A protein surface that mixes oily side chains with arginines poses two chemical problems at once: a binder has to shield the hydrophobic groups from water while leaving the charges solvated or paired. Such is this largely helical site on the sigma-24 subunit (ECF subfamily) of RNA polymerase from Xanthobacter.

The target sequence is: MRSPTQHECSVTSHRKVHALVDRVAAGDLHAFEELYRLTSPKLYGLVLRLLRRPELAGEALRQAYRRIRAEAHTLRPQEDPVCWMAAVARSCALDMAWKRPVGDAFEPFDAAQRGEDPLASERRSPALIRLLACLGKLPEERRRMVLLAFYDGWNREALSIYFDAPVAAIRAWMARSVSQLGECMGRRT

The starting design is an 84-residue minibinder: MKLSKEEFKYVTGFLRAAFAVIRYIEEGGYEGLSPEEIRELVNESISAFEEMAEDYEDSLDELSEELKQELYDLAIEIYEDFQS

Predicted structure:
């Protein structure tokens, strides 16, 4: 069982990371600290480039490692742990980027926030706001599946291995998720 | 309600165009992309996806020029949102 491509993630260098994730799943706090030391610079850079604000990036990174720790038991032996962790971090960063709005408004993140920054009052692209909001309505696992497919370029066989599910289930889940995105993006309610 | 082939192209095209820009930023890409460079980034992303899409009931043929223009506009807007 091989990952579908290895262009973006080196499988050989990640074996130490995989062993740490396995120990984290078993509750080993020292393994978690070491995992953080080894991987957090890369994940922070990823999150910071998406969020562009260090205080938001720090919050997203903490959320990402909480989820990584909680879901460490789901990582399969044949999966690339760094790609898996990057997908979690990306999902957390996108959630942070717009905050799930109370009332469907997308607002910029800023500690100075309160409309005192002239650029903070400018409207962002309605299409972008709608796309991100619609992605945020998917359950996290389905959003992750969509990102792996459309962001990372994974085919259905790779997703089948990742989710430990038959290709037919992946097809059904993807069709439902794309349909849900289409309904959300096509409606202006 | 079932997605039509055209609705499927629309949704997946928007995902690919948006993610082309977001991926470029995530990977530490060159700052200061011109609109023409953004359009090329979108074209590369769409072409790579069209090669992967053979498993769909109707293959993703060429996107219409109208849809392509919408995707370029989306990508440019997204890129500008990530600039300060």
């Amino acid at each position: 069982m091989r990952s579908p491509t290895q262009h973006e993630c080196s499988v050989t260098s990640h074996r130490k990371v995989h062993a740490l994730v396995d120990r984290v799943a078993a509750g080993d706090l020292h393994a978690f600290e070491e995992l953080y030391r080894l991987t957090s610079p890369k994940l922070y850079g990823l999150v910071l480039r998406l969020l562009r604000r260090p205080e938001l990036a720090g919050e997203a990174l903490r959320q990402a490692y909480r989820r990584i720790r909680a879901e460490a038991h789901t990582l399969r032996p044949q999966e690339d742990p760094v790609c898996w962790m990057a997908a979690v971090a990306r999902s957390c960063a996108l959630d942070m980027a717009w905050k799930r709005p109370v009332g469907d408004a997308f607002e910029p993140f800023d500690a100075a926030q309160r409309g005192e920054d002239p650029l903070a009052s400018e409207r962002r692209s309605p299409a972008l706001i709608r796309l991100l909001a619609c992605l945020g309505k998917l359950p996290e696992e389905r959003r992750r599946m969509v990102l792996l497919a459309f962001y990372d370029g994974w085919n259905r066989e790779a997703l089948s291995i990742y989710f430990d599910a038959p290709v037919a289930a992946i097809r059904a889940w993807m069709a439902r998720s794309v349909s849900q995105l289409g309904e959300c993006m096509g409606r202006r309610t | 309600m079932k997605l039509s082939k055209e609705e499927f192209k629309y949704v997946t095209g928007f995902l690919r165009a948006a993610f082309a820009v977001i991926r470029y930023i995530e990977e530490g890409g060159y700052e200061g992309l011109s609109p023409e460079e953004i359009r090329e980034l979108v074209n590369e992303s769409i072409s790579a996806f069209e090669e992967m899409a053979e498993d769909y009931e109707d293959s993703l043929d060429e996107l219409s020029e109208e849809l392509k223009q919408e995707l370029y506009d989306l990508a440019i807007e997204i890129y500008e949102d990530f600039q300060s």

Every structure and binding outcome here is a computer prediction, with nothing measured at the bench. At the start, binder helix 1 lies across target Phe150, Tyr151 and Val178, helix 3 reaches target Arg156, and helix 4 meets target Arg52, Arg124 and Ser125. Each step makes its swaps in the binder that is the running best.

The first step combines R16W and F19T in helix 1 with D81N in helix 4, and predicted binding is far worse than that of the starting design. Beforehand, binder Arg16 rests on target Phe150, binder Asp81 on target Arg124, and binder Phe19 among target Leu135, Leu147, Phe150 and Tyr151. The variant cannot be placed reliably. A small, polar threonine would plausibly leave that hydrophobic cluster unfilled, although any of the swaps could contribute.

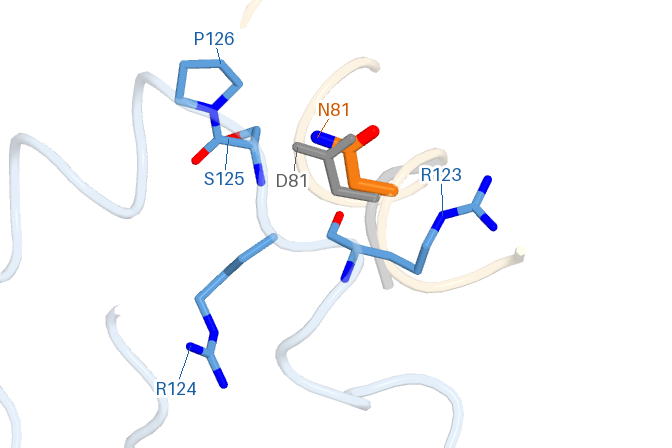
D81N near target Arg123, Arg124 and Ser125, with the old binder laid onto the new pose, the old side chain gray, the new one orange and the target's residues blue. In every panel, a dashed line is a polar contact in that particular model; some don't hold up in repeat predictions, and the text doesn't count them.

The binder bearing V11A, in helix 1, is predicted to perform like the running best, and the swap is not kept. Valine sits against target Val178, whereas alanine only grazes it and target Gly182 and Met185. The valine's extra methyl groups seem to add little.

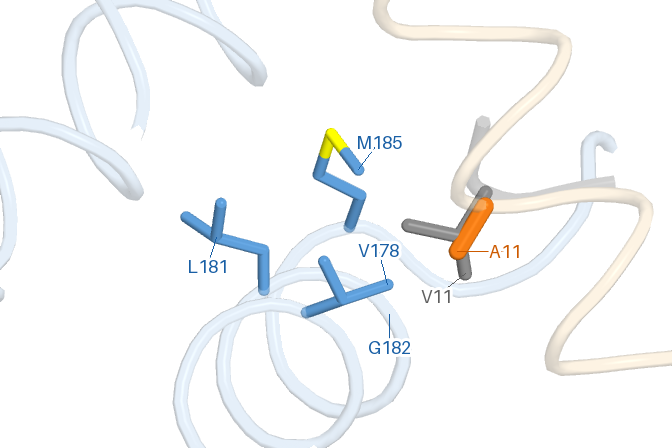
V11A beside target Val178, Gly182 and Met185.

With A18I in helix 1 and F49M in a loop, predicted affinity goes down. Isoleucine turns a glancing contact with target Leu131 into real packing, and methionine stays on target Phe150 as phenylalanine did. Binder Phe82 loses its backbone hydrogen bond to target Arg52, but that also happens with V11A, so the contacts do not explain the decline.

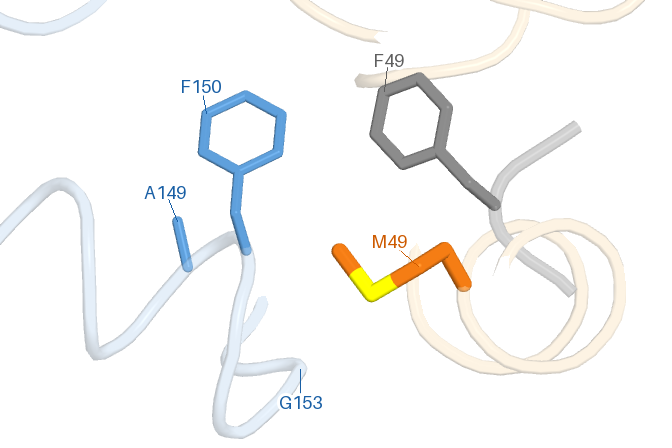
F49M beside target Ala149, Phe150 and Gly153.

After F49W in the loop and I78M and F82D in helix 4, modelled binding is far worse than that of the running best. Originally, binder Phe49 leans on target Phe150, binder Ile78 brushes target Leu128, and binder Phe82 lies against target Arg52. Aspartate might look a natural partner for that arginine, but it gives up a broad packing surface. With no dependable pose for the variant, the cause stays open.

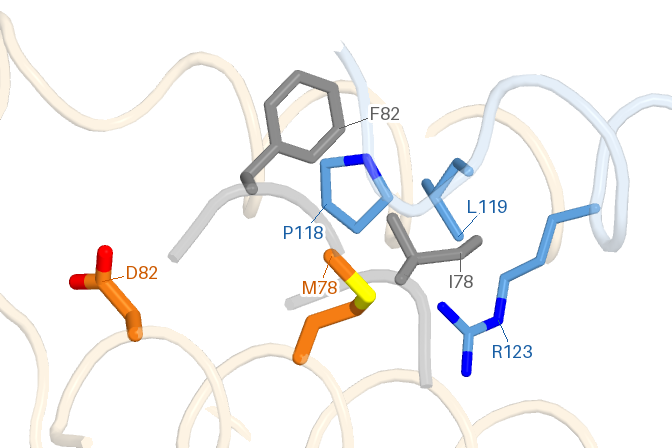
F82D and I78M with target Pro118, Leu119 and Arg123, the old binder overlaid on the new pose.

The binder bearing I25A in helix 1 and D81Y in helix 4 is predicted to underperform the running best by a wide margin. Binder Ile25 only skims target Arg49, while binder Asp81 sits against target Arg124, and the new contacts are too uncertain to read. Trading a small acid for a bulky ring near an arginine may be costly, though its effect cannot be separated from the alanine's.

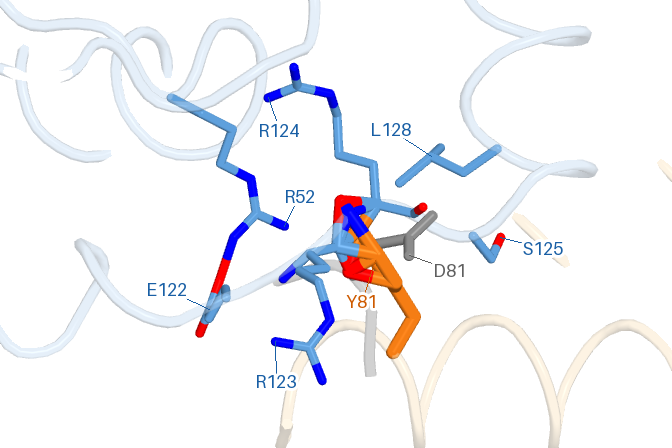
D81Y among target Arg52, Arg123, Arg124 and Ser125.

F19V, alone in helix 1, sends predicted affinity sharply down. The phenylalanine spans target Leu135, Leu147, Phe150 and Tyr151, and with valine the binder has no convincing placement. Valine is hydrophobic too, so oiliness alone appears insufficient. The site probably needs the ring's reach, and valine, like the earlier threonine, is also beta-branched and less comfortable in a helix.

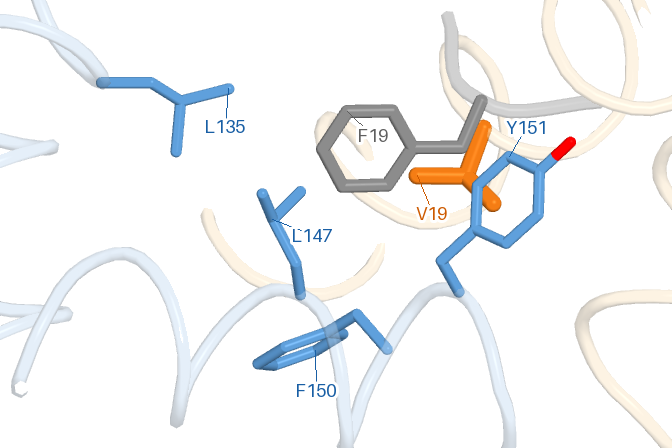
F19V facing target Leu135, Leu147, Phe150 and Tyr151.

Binding after I22A in helix 1 and E77D in helix 4 is computed to be far worse than that of the running best. Binder Ile22 normally contacts target Tyr151, and binder Glu77 contacts target Ser125. Both swaps shorten a side chain and may pull it out of reach, but no trustworthy structure emerges to show which matters.

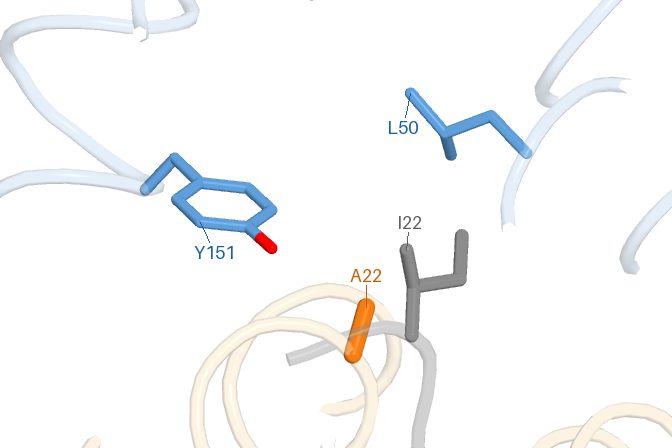
I22A near target Leu50 and Tyr151.

The binder bearing L3T in the opening loop, L15Y in helix 1 and F82Q in helix 4 is predicted to fall far short of the running best. Before the swaps, binder Leu3 covers target Val178 and Ser179, binder Phe82 meets target Arg52, and binder Leu15 nestles among target Val146, Phe150 and Leu181. All three replacements add polarity, and tyrosine may crowd the leucine's niche, but the new pose is too doubtful to tell.

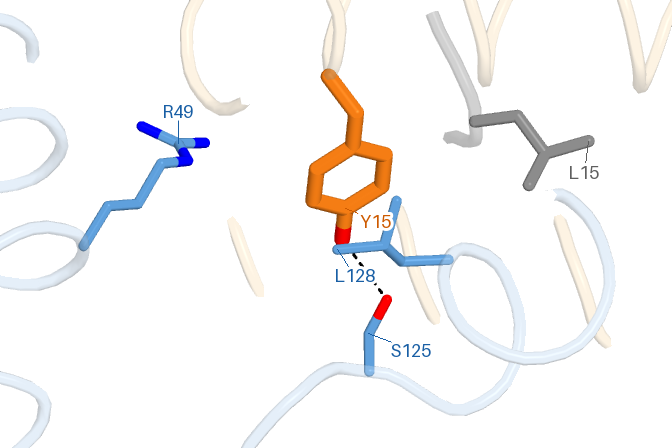
L15Y with target Arg49, Ser125 and Leu128, the old binder overlaid on the new pose.

With R16K, in helix 1, expected affinity is about flat, so arginine stays. Lysine preserves the packing against target Phe150 and adds a hydrogen bond to that residue's backbone, while binder Phe82 loses its bond to target Arg52. Arginine and lysine both offer a long stem with a positive tip, which may be why either serves.

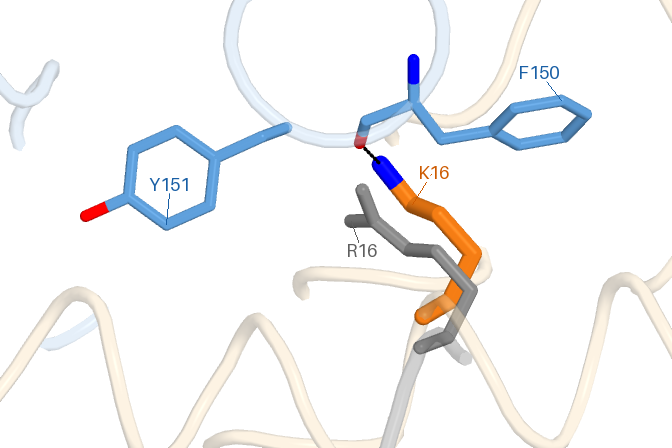
R16K beside target Phe150 and Tyr151.

After I25F in helix 1, predicted binding is better, and this design becomes the running best. Where isoleucine hardly reaches target Arg49, phenylalanine packs against it, and the backbone hydrogen bond to that arginine passes from binder Glu26 to Phe25. Binder Phe82 also closes on the same arginine, and binder Glu77 bonds to the backbone of target Ala127. An aromatic face suits arginine's flat, charged head and long stem, a likely reason for the gain.

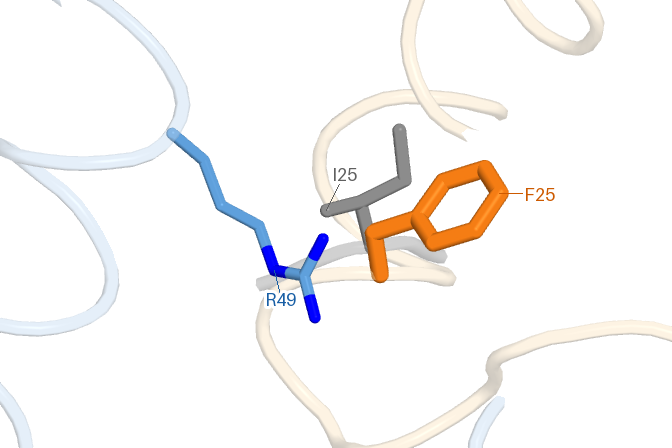
I25F beside target Arg49.

The binder bearing R16P in helix 1 and E70A in helix 4 is predicted to underperform the running best severely. Binder Arg16 by now both packs against target Phe150 and bonds to its backbone, whereas binder Glu70 has no lasting target contact. No reliable pose remains. Proline, which lacks the amide hydrogen a helix depends on, is the likelier cause, though it is not tested alone.

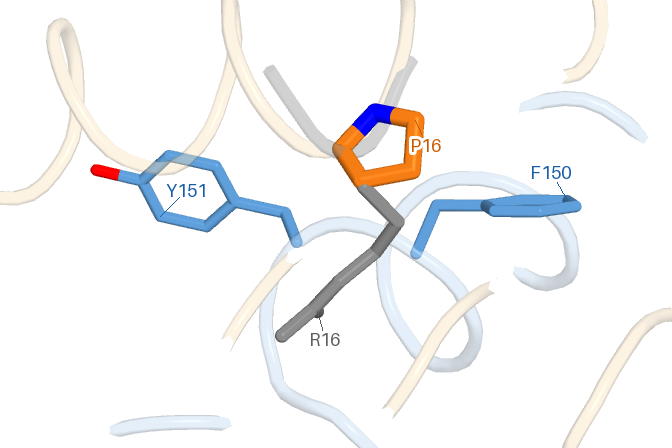
R16P near target Phe150 and Tyr151.

With E26D in helix 1 and F49N in the loop, computed affinity goes up, and both swaps are carried forward. Aspartate keeps glutamate's contact with target Leu46, its salt bridge with target Arg90 and its hydrogen bond to target Tyr151. It stops packing against that tyrosine but adds packing and a salt bridge with target Arg49. Asparagine, meanwhile, largely lets go of target Phe150. One short acid pairing with two arginines could explain the gain, although the asparagine may share the credit.

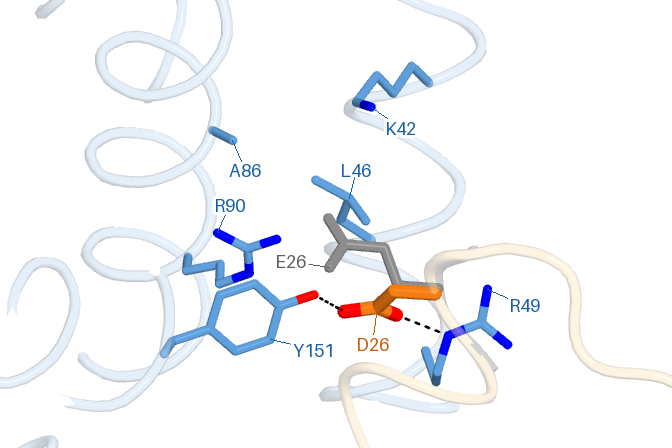
E26D among target Leu46, Arg49, Arg90 and Tyr151.

Modelled binding after M52W, in helix 3, is on par with that of the running best, so methionine stays. Methionine only brushes target Ala149 and Leu159. Tryptophan presses against both, reaches target Arg156, Ile170 and Met174, and bonds to the backbone of target Trp154. Losses elsewhere, including binder Asp26's packing against target Arg49, may offset this. More contact does not guarantee a better prediction.

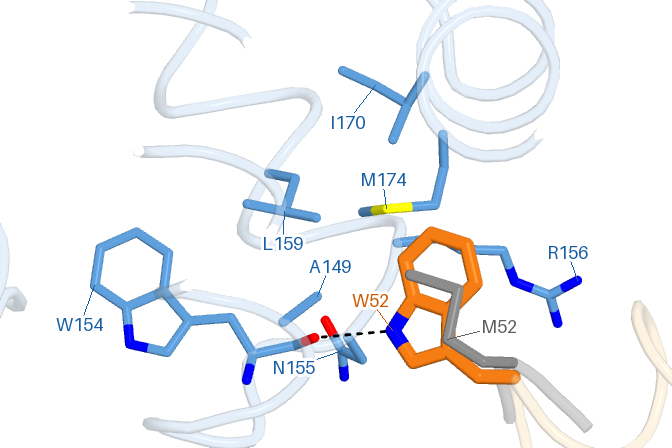
M52W among target Ala149, Trp154, Arg156, Leu159, Ile170 and Met174.

The binder bearing K2S in the opening loop, I22L in helix 1 and F82Y in helix 4 is predicted to outperform the running best, and all three swaps are kept. Tyrosine retains phenylalanine's contacts with target Arg49 and Leu128, adds target Arg52, and bonds to the backbone of Arg49, presumably through its hydroxyl. Binder position 22 shifts from target Leu50 back to Tyr151, and position 2 makes no steady contact either way. The new hydrogen bond is a plausible contributor, but no swap is isolated.

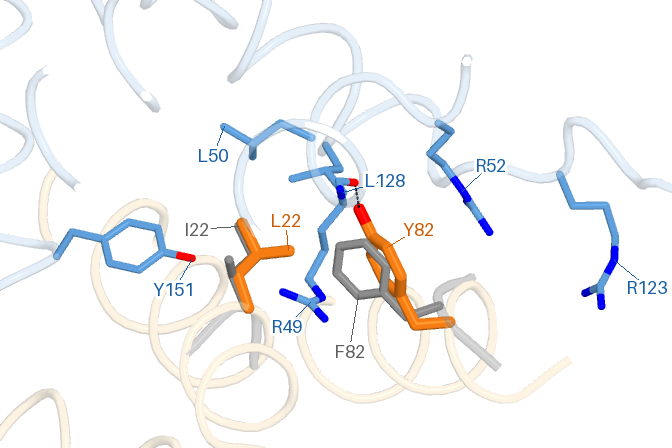
F82Y and I22L with target Arg49, Leu50, Arg52, Leu128 and Tyr151.

With Y10M and F25Y in helix 1 and I78F in helix 4, predicted affinity drops steeply. In the running best, binder Tyr10 lies on target Arg187, binder Phe25 on target Arg49, and binder Ile78 on target Leu128. Removing one ring and enlarging two packed side chains may upset the fit, but the variant's placement is too uncertain to say how.

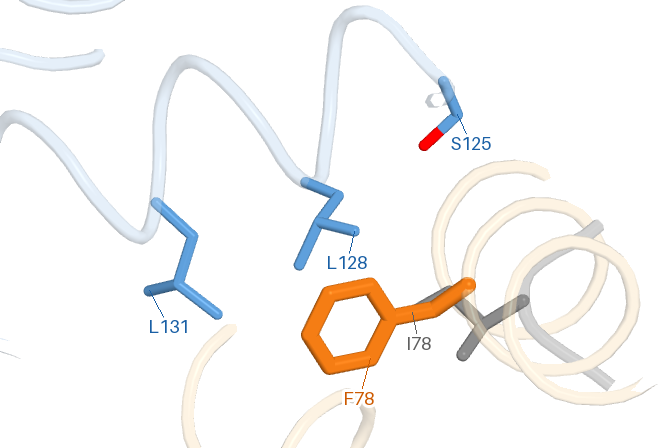
I78F near target Ser125, Leu128 and Leu131.

Binding after A18S and L22M in helix 1 and E77W in helix 4 is expected to be worse than that of the running best. Serine, like alanine, only grazes target Leu131. Methionine trades leucine's packing against target Tyr151 for a backbone hydrogen bond, while tryptophan covers target Ser125 and Pro126 but gives up glutamate's hydrogen bond to Ser125. Either loss could matter, as could placing a polar serine beside a leucine.

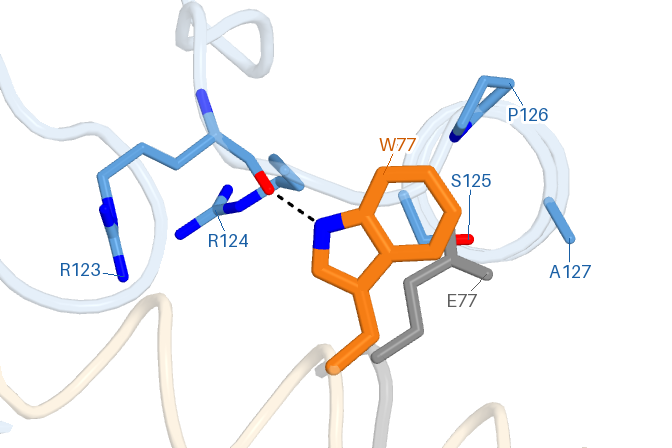
E77W beside target Arg124, Ser125, Pro126 and Ala127.

The overall best design carries K2S, I22L, I25F, E26D, F49N and F82Y. Its predicted binding is far better than the starting design's, and its interface is modelled with confidence.

Its sequence is: MSLSKEEFKYVTGFLRAAFAVLRYFDEGGYEGLSPEEIRELVNESISANEEMAEDYEDSLDELSEELKQELYDLAIEIYEDYQS

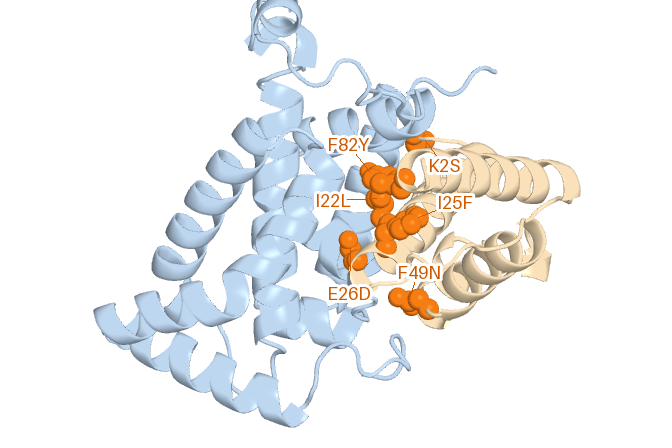
The whole final complex, with the target pale blue, the binder pale orange and the side chains that differ from the start as orange spheres.

The predictions favor a hydrophobic face on binder helix 1. The clearest requirement is a large ring at position 19, against target Leu135, Leu147, Phe150 and Tyr151, supported in the final model by leucines at binder positions 15 and 22. Around target Arg49, they favor phenylalanine at binder position 25 and, on the evidence of combined swaps, a short acid at 26 that also reaches target Arg90 and a tyrosine at 82 that both packs and hydrogen-bonds. Binder Glu51 and Asp55 pair with target Arg156, though neither is tested, and binder Glu77 and Asp81 line the target loop at Arg124 and Ser125.

There is room in the binder for alanine at 11, lysine at 16, asparagine at 49 or tryptophan at 52. The predictions argue most firmly against a small, beta-branched residue at 19. More tentatively, since those swaps come in groups, they discourage proline within helix 1, shorter side chains at 22, 25 or 77, and added bulk at 15, 78 or 81.